Designing a nanobody against a Nocardia YwqK family antitoxin

A glutamine on a strand of the target stands out at this site, because residues from the nanobody's CDR1, CDR3 and framework all converge on it. The target is a YwqK family antitoxin from a Nocardia toxin-antitoxin system, or possibly one domain of it.

Target sequence: MKRIDLAVDAVSYADDQRLEHDGEPFTGEVVEQVGGQLVSQQFYVDGIAHGPEREWWADGGRKAEGEMRHGMPVGVHRFWHRNGQLAEEREFDDAGRMIRRRKWDENGDPVEIAAGRRARRGI

Starting nanobody: QVQLQESGGGLVQAGGSLRLSCAASGNDIYFYAVGWYRQAPGKEREFVAGILGLVRIYADSVKGRFTISRDNAKNTVYLQMNSLKPEDTAVYYCAAADFASGKTYWGQGTQVTVSS

Computed backbone of the complex, before any changes:
């Protein structure tokens, strides 16, 4: 599997937002590192996000995890506060539409999403 | 589907700064691949910067000078342009891809003119 590092490799979006490297839609792993620490990891097929997505704080703590399928989020995407507490879950159906959203503060206490009963659908 | 509206263009002297905005409506912009593009007279449109999730990418010609960002509460993507040069003169467009439908949604563009 090919790997590109955003710190050293040139990339662009085509007009249809496909990720390109060397003038071609990219298939493989895309990473970003800061001071040698991995801070993001994504996977692409034909320039479209497809597979696991992970992000880390600069100190190495987890920041976000989820999965993409043909450019759409699927399943549960999780986000963490810098202190390691779960901050948010967004659940998506197979068409990339958000069907549930839950939030917690830095103490792990639930945060009510007053507009969440009428939250936006889809992406 | 999503609708996009650019703003923030204008005339600026070389070395100056501008911030462009791409306000989205209809859907949560966080999960779209959003790109800024520019087109100078007589030239092909070219990629400037893109954002998906927290990942940000830049064309080599703007690295270190331009910063893309997103404000989720305002459903808006920004392009902060610093150290502007006359060659940055162009109409700037934002675009968002909906890969489920195979459609790309474009804003109408905002003019940036950098005088020497």
């Amino acid at each position: 599997m090919k790997r590109i590092d955003l710190a050293v490799d040139a990339v662009s979006y085509a007009d249809d937002q496909r990720l390109e490297h060397d003038g071609e839609p990219f298939t493989g792993e895309v990473v970003e590192q800061v001071g040698g620490q991995l801070v993001s990891q994504q996977f692409y097929v034909d320039g479209i996000a497809h597979g696991p997505e992970r992000e880390w704080w600069a100190d190495g703590g987890r920041k976000a995890e989820g999965e993409m399928r043909h450019g759409m989020p699927v399943g549960v995407h999780r986000f963490w506060h810098r202190n390691g507490q779960l901050a948010e879950e967004r659940e998506f159906d197979d068409a990339g539409r958000m069907i549930r959203r839950r939030k917690w503060d830095e103490n792990g206490d639930p945060v009510e999403i007053a507009a969440g009963r009428r939250a936006r659908r889809g992406i | 589907q999503v609708q996009l509206q650019e703003s923030g263009g204008g005339l600026v002297q070389a070395g100056g700064s501008l911030r462009l905005s791409c306000a989205a409506s209809g859907n949560d912009i966080y999960f779209y691949a959003v790109g800024w593009y520019r087109q100078a007279p007589g030239k092909e449109r070219e990629f400037v910067a893109g954002i998906l999730g927290l990942v940000r990418i830049y064309a080599d010609s703007v690295k270190g000078r331009f910063t893309i960002s997103r404000d989720n509460a305002k459903n808006t993507v920004y392009l902060q342009m610093n150290s502007l040069k006359p060659e940055d003169t162009a109409v700037y467009y934002c675009a968002a891809a909906d890969f489920a439908s195979g459609k790309t949604y474009w804003g109408q563009g905002t003019q940036v003119t950098v005088s020497s």

Residues are numbered sequentially along each chain, not by an antibody scheme. All structures and binding outcomes here are a model's predictions, not measurements.

The glutamine is target Q17, initially met by binder A33, G35, Y37, A97 and F99. Nearby, binder R45 forms a salt bridge with target D15, and binder F47 and I57 rest on target Y13. Binder F31 lies against a second patch, target P73, R90 and F92. Every substitution is in the binder, and each mutant is compared with the reference, the best design so far.

1. I57L, in CDR2, reduces predicted binding. The isoleucine nestles among target L6, V11, Y13 and L19, whereas the leucine mutant cannot be placed reliably. Since the two side chains match in size and hydrophobicity, the position of the branch probably matters here.

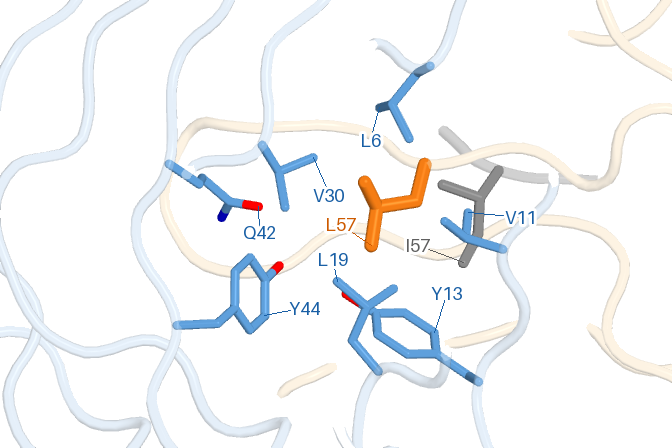
I57L beside target L6, V11, Y13 and L19, with the old side chain in gray, the new one in orange and target residues in blue. These views use one predicted model apiece and draw its polar contacts as dashes; the text follows the consensus of the predictions, so the two can differ.

2. With Y32E in CDR1, computed binding goes down sharply. The tyrosine has no stable target contact and the mutant's pose is uncertain, so contacts do not explain the loss. One possibility is that a negative charge is unwelcome near acidic residues such as target E53.

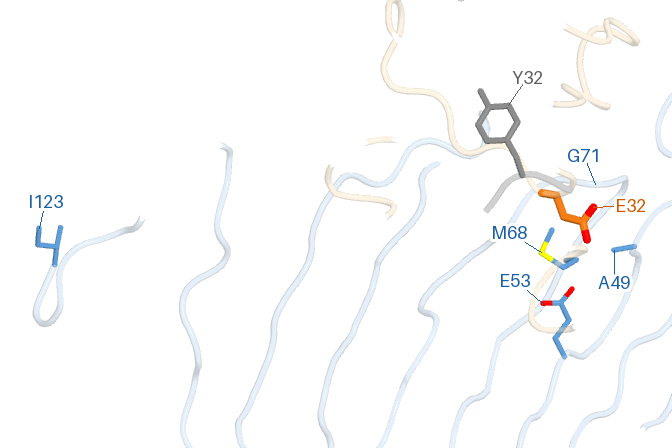
Y32E with target A49, E53, M68 and G71.

3. The double mutant A33D and A95Y scores below the reference. Binder A33 in CDR1 fits against target Y13 and Q17, and binder A95 in CDR3 grazes Q17. The model finds no dependable pose for the mutant. A buried carboxylate or a crowded ring could each be responsible.

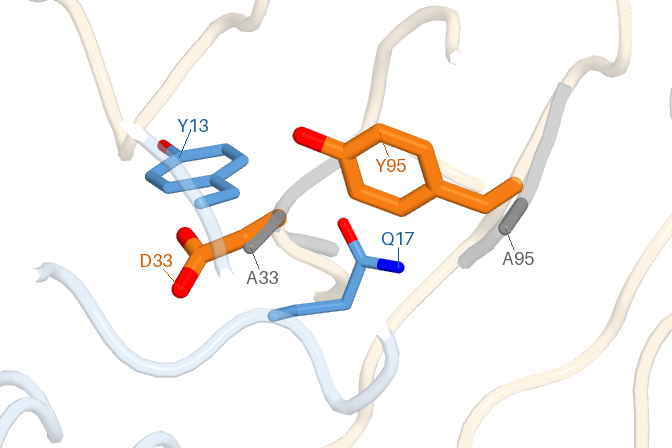
A33D and A95Y laid onto the earlier design's pose, beside target Y13 and Q17.

4. F31Y in CDR1 and L54F in CDR2 together improve predicted binding. Binder Y31 retains the ring's contacts with target P73, R90 and F92, adds H77, and hydrogen bonds to R90. Binder F54 keeps the leucine's contact with target E55 and also reaches A64. The added hydroxyl and the broader side chain may both help, though their shares cannot be separated. Both enter the reference.

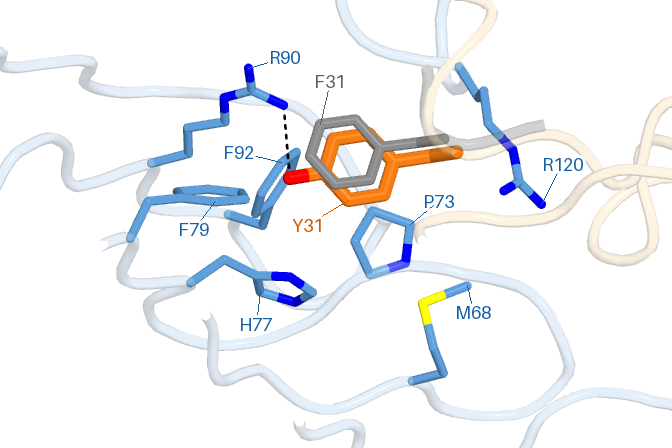
F31Y among target P73, H77, R90 and F92.

5. Combining R56P and I57D in CDR2 gives a mutant predicted to bind far more weakly. Binder R56 only skims target L6, but I57 lies against target V11, S12 and Y13. No trustworthy pose emerges afterward. Aspartate would bring charge to a largely nonpolar patch, and proline could distort the backbone.

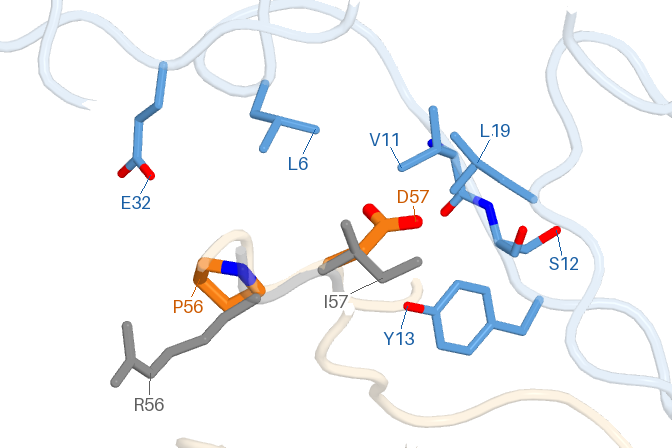
R56P and I57D laid onto the earlier design's pose, near target L6, V11, S12 and Y13.

6. A95E greatly reduces predicted binding. The alanine makes only marginal contact with target Q17, and the mutant has no well-defined placement. Glutamate probably asks for too much room while bringing a like charge toward target D15.

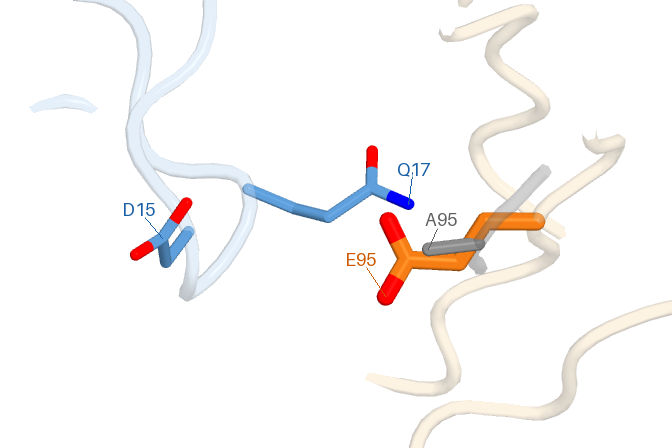
A95E with target D15 and Q17.

7. Computed binding goes down with I51A in CDR2. Both side chains merely brush target Y13. Elsewhere, binder A33 gains a backbone hydrogen bond to target Q17, while binder Y37 loses its bond to Q17 and binder I57 leaves target S12. These indirect changes suggest that the isoleucine helps hold the binder in shape.

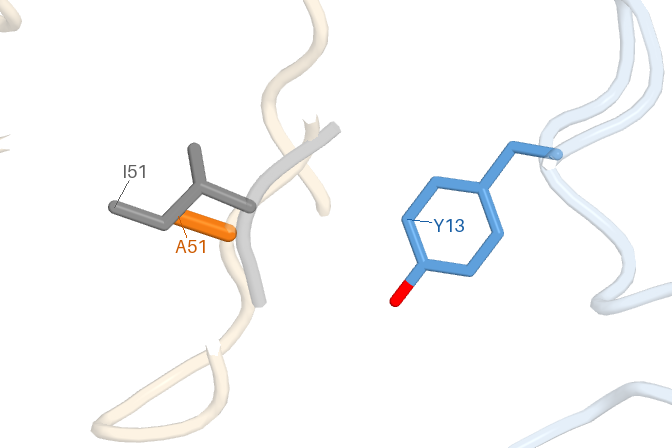
I51A next to target Y13.

8. The mutant carrying L52Q and V55T, both in CDR2, is predicted to bind more tightly. Binder L52 contacts target Y44 and makes a backbone hydrogen bond to Q42; the glutamine instead lies on target M68 and bonds to the backbone of G71. Threonine keeps the valine's shape and its contact with target Q42, adding a hydrogen bond. In CDR1, binder Y30 picks up target P73, H77 and F92 as binder Y31 releases the latter two. The new polar contacts may explain the gain, and both substitutions are kept, with neither credited alone.

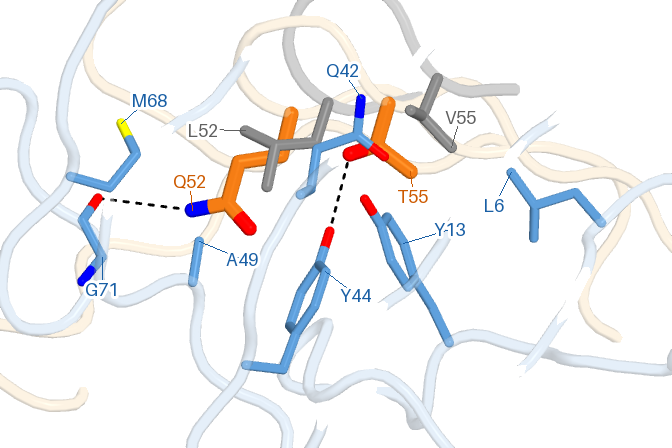
L52Q and V55T with target Q42, Y44, M68 and G71.

9. T104L, in CDR3, scores below the reference. The threonine sits at the fringe of target D15, D16 and Q17. Leucine makes firmer contact with D16, but the hydrogen bonds to Q17 switch from binder Y37 and A97 to the backbones of binder G35 and A95. A larger, nonpolar side chain seems to disturb this polar cluster.

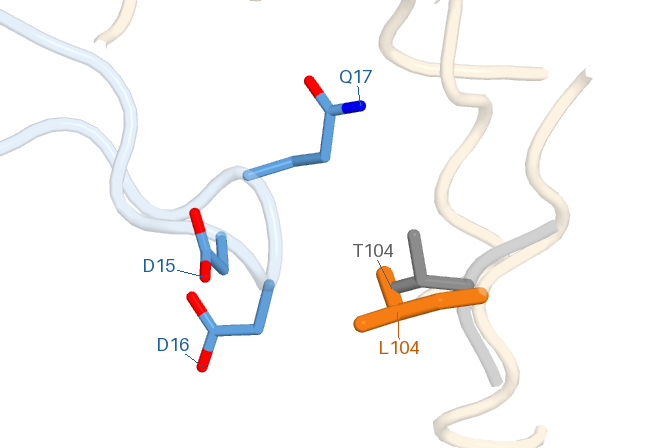
T104L beside target D15, D16 and Q17.

10. G53T in CDR2 raises computed binding. Where glycine hardly reaches target E53, threonine hydrogen bonds to it and leans on target M68, although binder Y30 loses target P73. A hydroxyl and a methyl group plausibly suit a spot between a carboxylate and a methionine. This mutant becomes the reference.

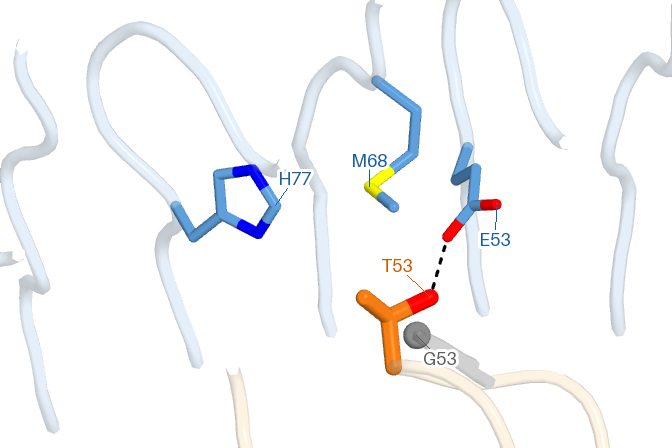
G53T with target E53, M68 and H77.

11. Y32R makes the nanobody more likely to bind, by the model. Neither residue holds a lasting target contact. Next door, binder Y31 gains target M68 and H77, including a hydrogen bond to H77, while binder Y30 lets go of H77 and binder D28 loses its salt bridge with target R90. Given the opposite result with glutamate, long-range attraction to an acidic target is a reasonable inference, as is a resettling of CDR1. R32 is carried forward.

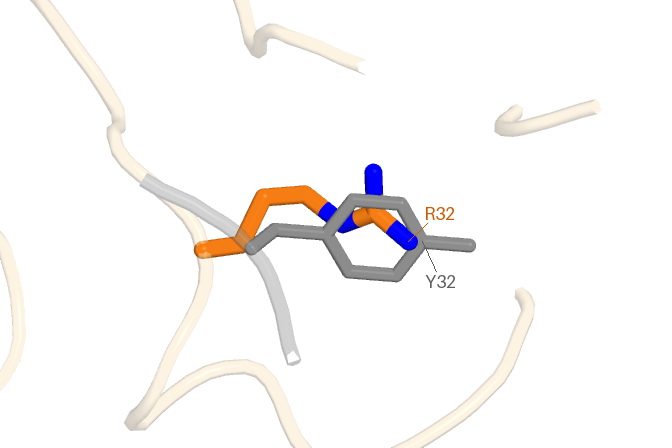
Y32R, with no target residue close enough to be drawn.

12. Predicted binding is reduced by Y31I together with I51R. Isoleucine keeps none of the tyrosine's contacts, including the hydrogen bonds to target H77 and R90, and the arginine only grazes target Y13 and I123. The pose shifts, taking binder Y30 from target F79 to R97. Losing the aromatic anchor is a plausible cause, but position 51 has also proved sensitive.

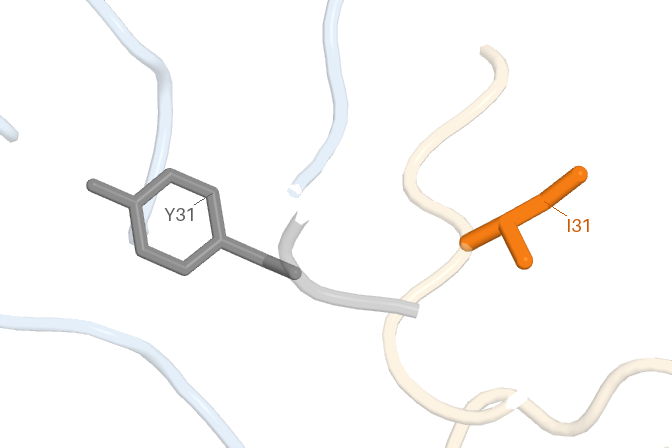
Y31I with the old binder laid onto the new pose and no target residue close enough to be drawn.

13. T104S leaves predicted binding essentially unchanged. In the current reference, binder T104 rests on target D16 and hydrogen bonds to Q17. Serine keeps that bond and adds one to the backbone of target D15. Set beside the leucine result, this suggests that a small hydroxyl side chain is what suits the position. The reference retains threonine.

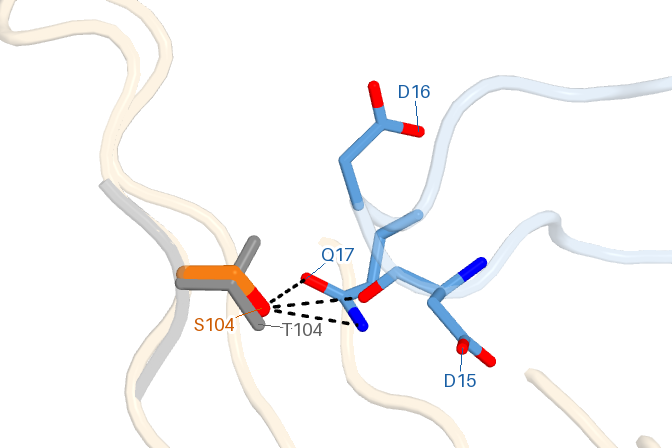
T104S beside target D15, D16 and Q17.

14. The I51H mutant scores far below the reference. Histidine, like isoleucine, scarcely meets target Y13, yet binder Y31 loses its hold on target M68 and H77. As with alanine, direct contacts do not account for the result. A bulky aliphatic residue may be needed here to support the binding loops.

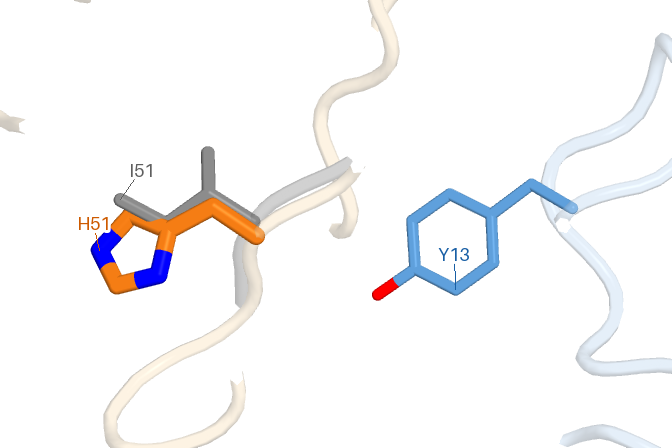
I51H next to target Y13.

15. With G35L in CDR1 and G50V in CDR2, computed binding goes down. Both glycines make only slight target contact. Leucine now presses on target Y13 and Q17, and valine on Y13, but binder A33 loses both of those partners and binder I57 loses target V11. The added bulk appears to displace contacts that already fit.

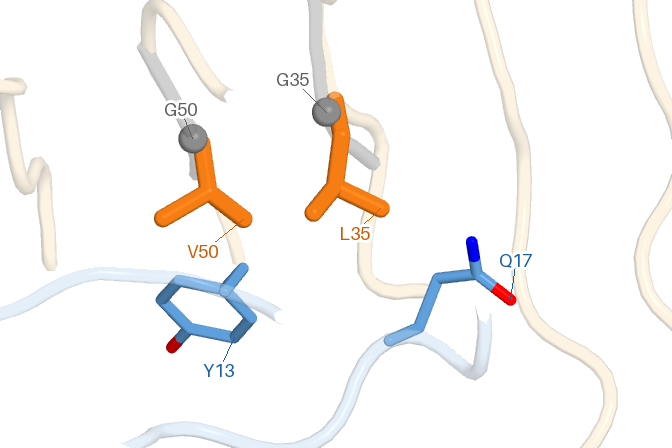
G35L and G50V with target Y13 and Q17.

16. Y58H, in CDR2, scores about level with the reference. Either ring lies just at the edge of target V11, so there is probably little to gain or lose in the exchange. Tyrosine stays.

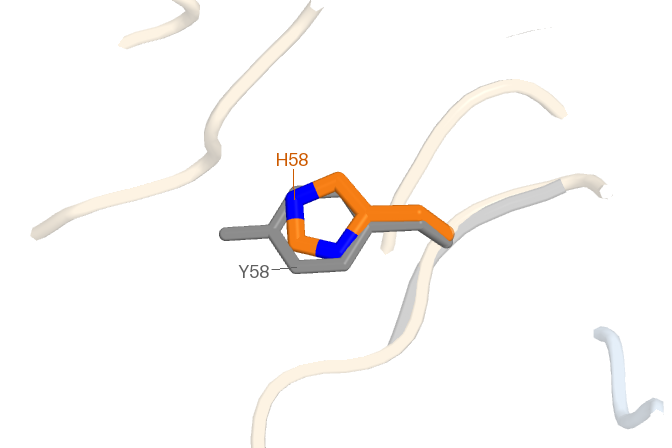
Y58H, with no target residue near enough to be shown.

17. Y31R paired with A33V is predicted to bind much more weakly. Arginine touches target P73 and G96 but lacks the tyrosine's hydrogen bonds and its broad contact with target M68, H77, R90 and F92. Valine keeps the alanine's partners, target Y13 and Q17. Elsewhere, binder Y37 no longer lies against target A14 and D15, and binder T53 loses a hydrogen bond to target Q42. A positive charge may fit poorly near target R90, though crowding by valine could also contribute.

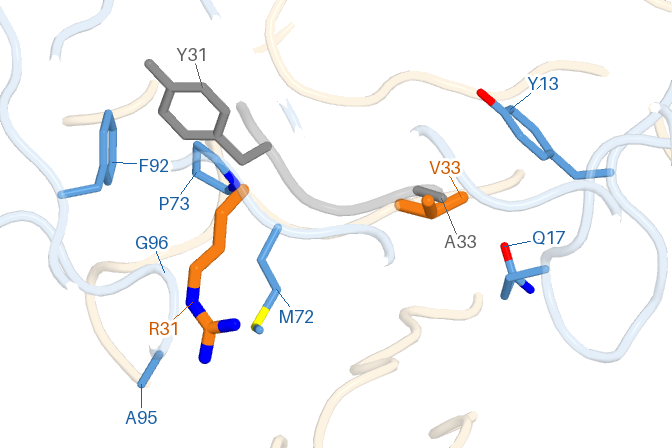
Y31R and A33V with target Y13, Q17, P73, F92 and G96.

18. T55I with A97G makes no appreciable difference to predicted binding. Isoleucine gives up the hydrogen bond to target Q42 but stays against it and reaches target L6. In CDR3, glycine loses the alanine's packing against target Q17 while preserving the backbone hydrogen bond. The effects may be small or may cancel, and neither substitution is adopted.

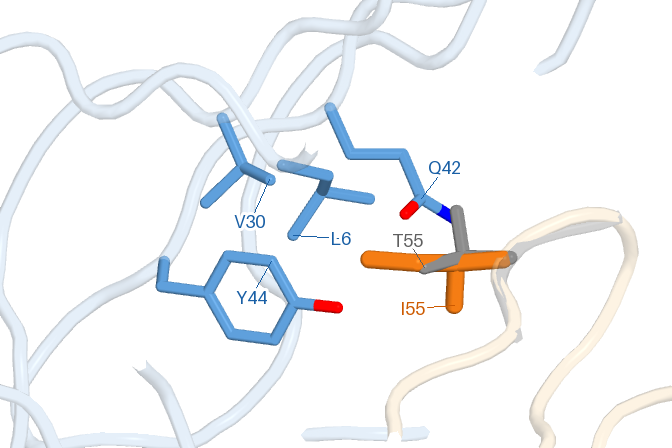
T55I among target L6, V30, Q42 and Y44.

The best design overall is mutant 11, which carries F31Y, Y32R, L52Q, G53T, L54F and V55T. Its predicted binding is far above that of the starting nanobody, and its interface is modelled with confidence.

Final nanobody: QVQLQESGGGLVQAGGSLRLSCAASGNDIYYRAVGWYRQAPGKEREFVAGIQTFTRIYADSVKGRFTISRDNAKNTVYLQMNSLKPEDTAVYYCAAADFASGKTYWGQGTQVTVSS

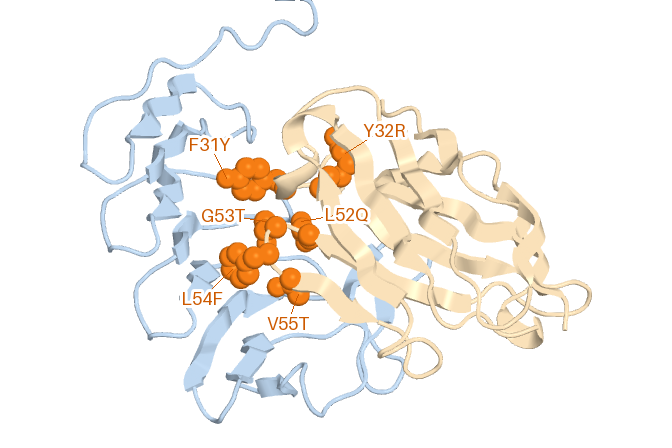
The whole final complex, with the target in pale blue, the binder in pale orange and the side chains that differ from the start as orange spheres.

The predictions favor a binder that fits closely around target Y13 through Q17. Binder Y37, T104 and the A97 backbone hydrogen bond to Q17, with F99 alongside. Binder R45 and W106 meet target D15, while F47 and a beta-branched I57 cover target Y13. Small residues appear best at binder positions 33, 35, 50 and 95, although much of that evidence comes from double mutants. Either threonine or serine serves at 104.

On the rest of the site, the model favors a tyrosine at binder position 31 to lie against and hydrogen bond to target H77 and R90, and a threonine at 53 facing target E53. Phenylalanine at 54 and the polar residues at 52 and 55 are supported only as parts of pairs, and binder Q52 is not among the final design's steady contacts. Two positions matter with little direct contact: arginine is preferred at 32 and isoleucine at 51. The predictions argue against acidic residues at 32 and 95, and probably at 33 and 57, against extra bulk around target Y13 and Q17, and, on the evidence of double mutants, against giving up the aromatic ring at 31.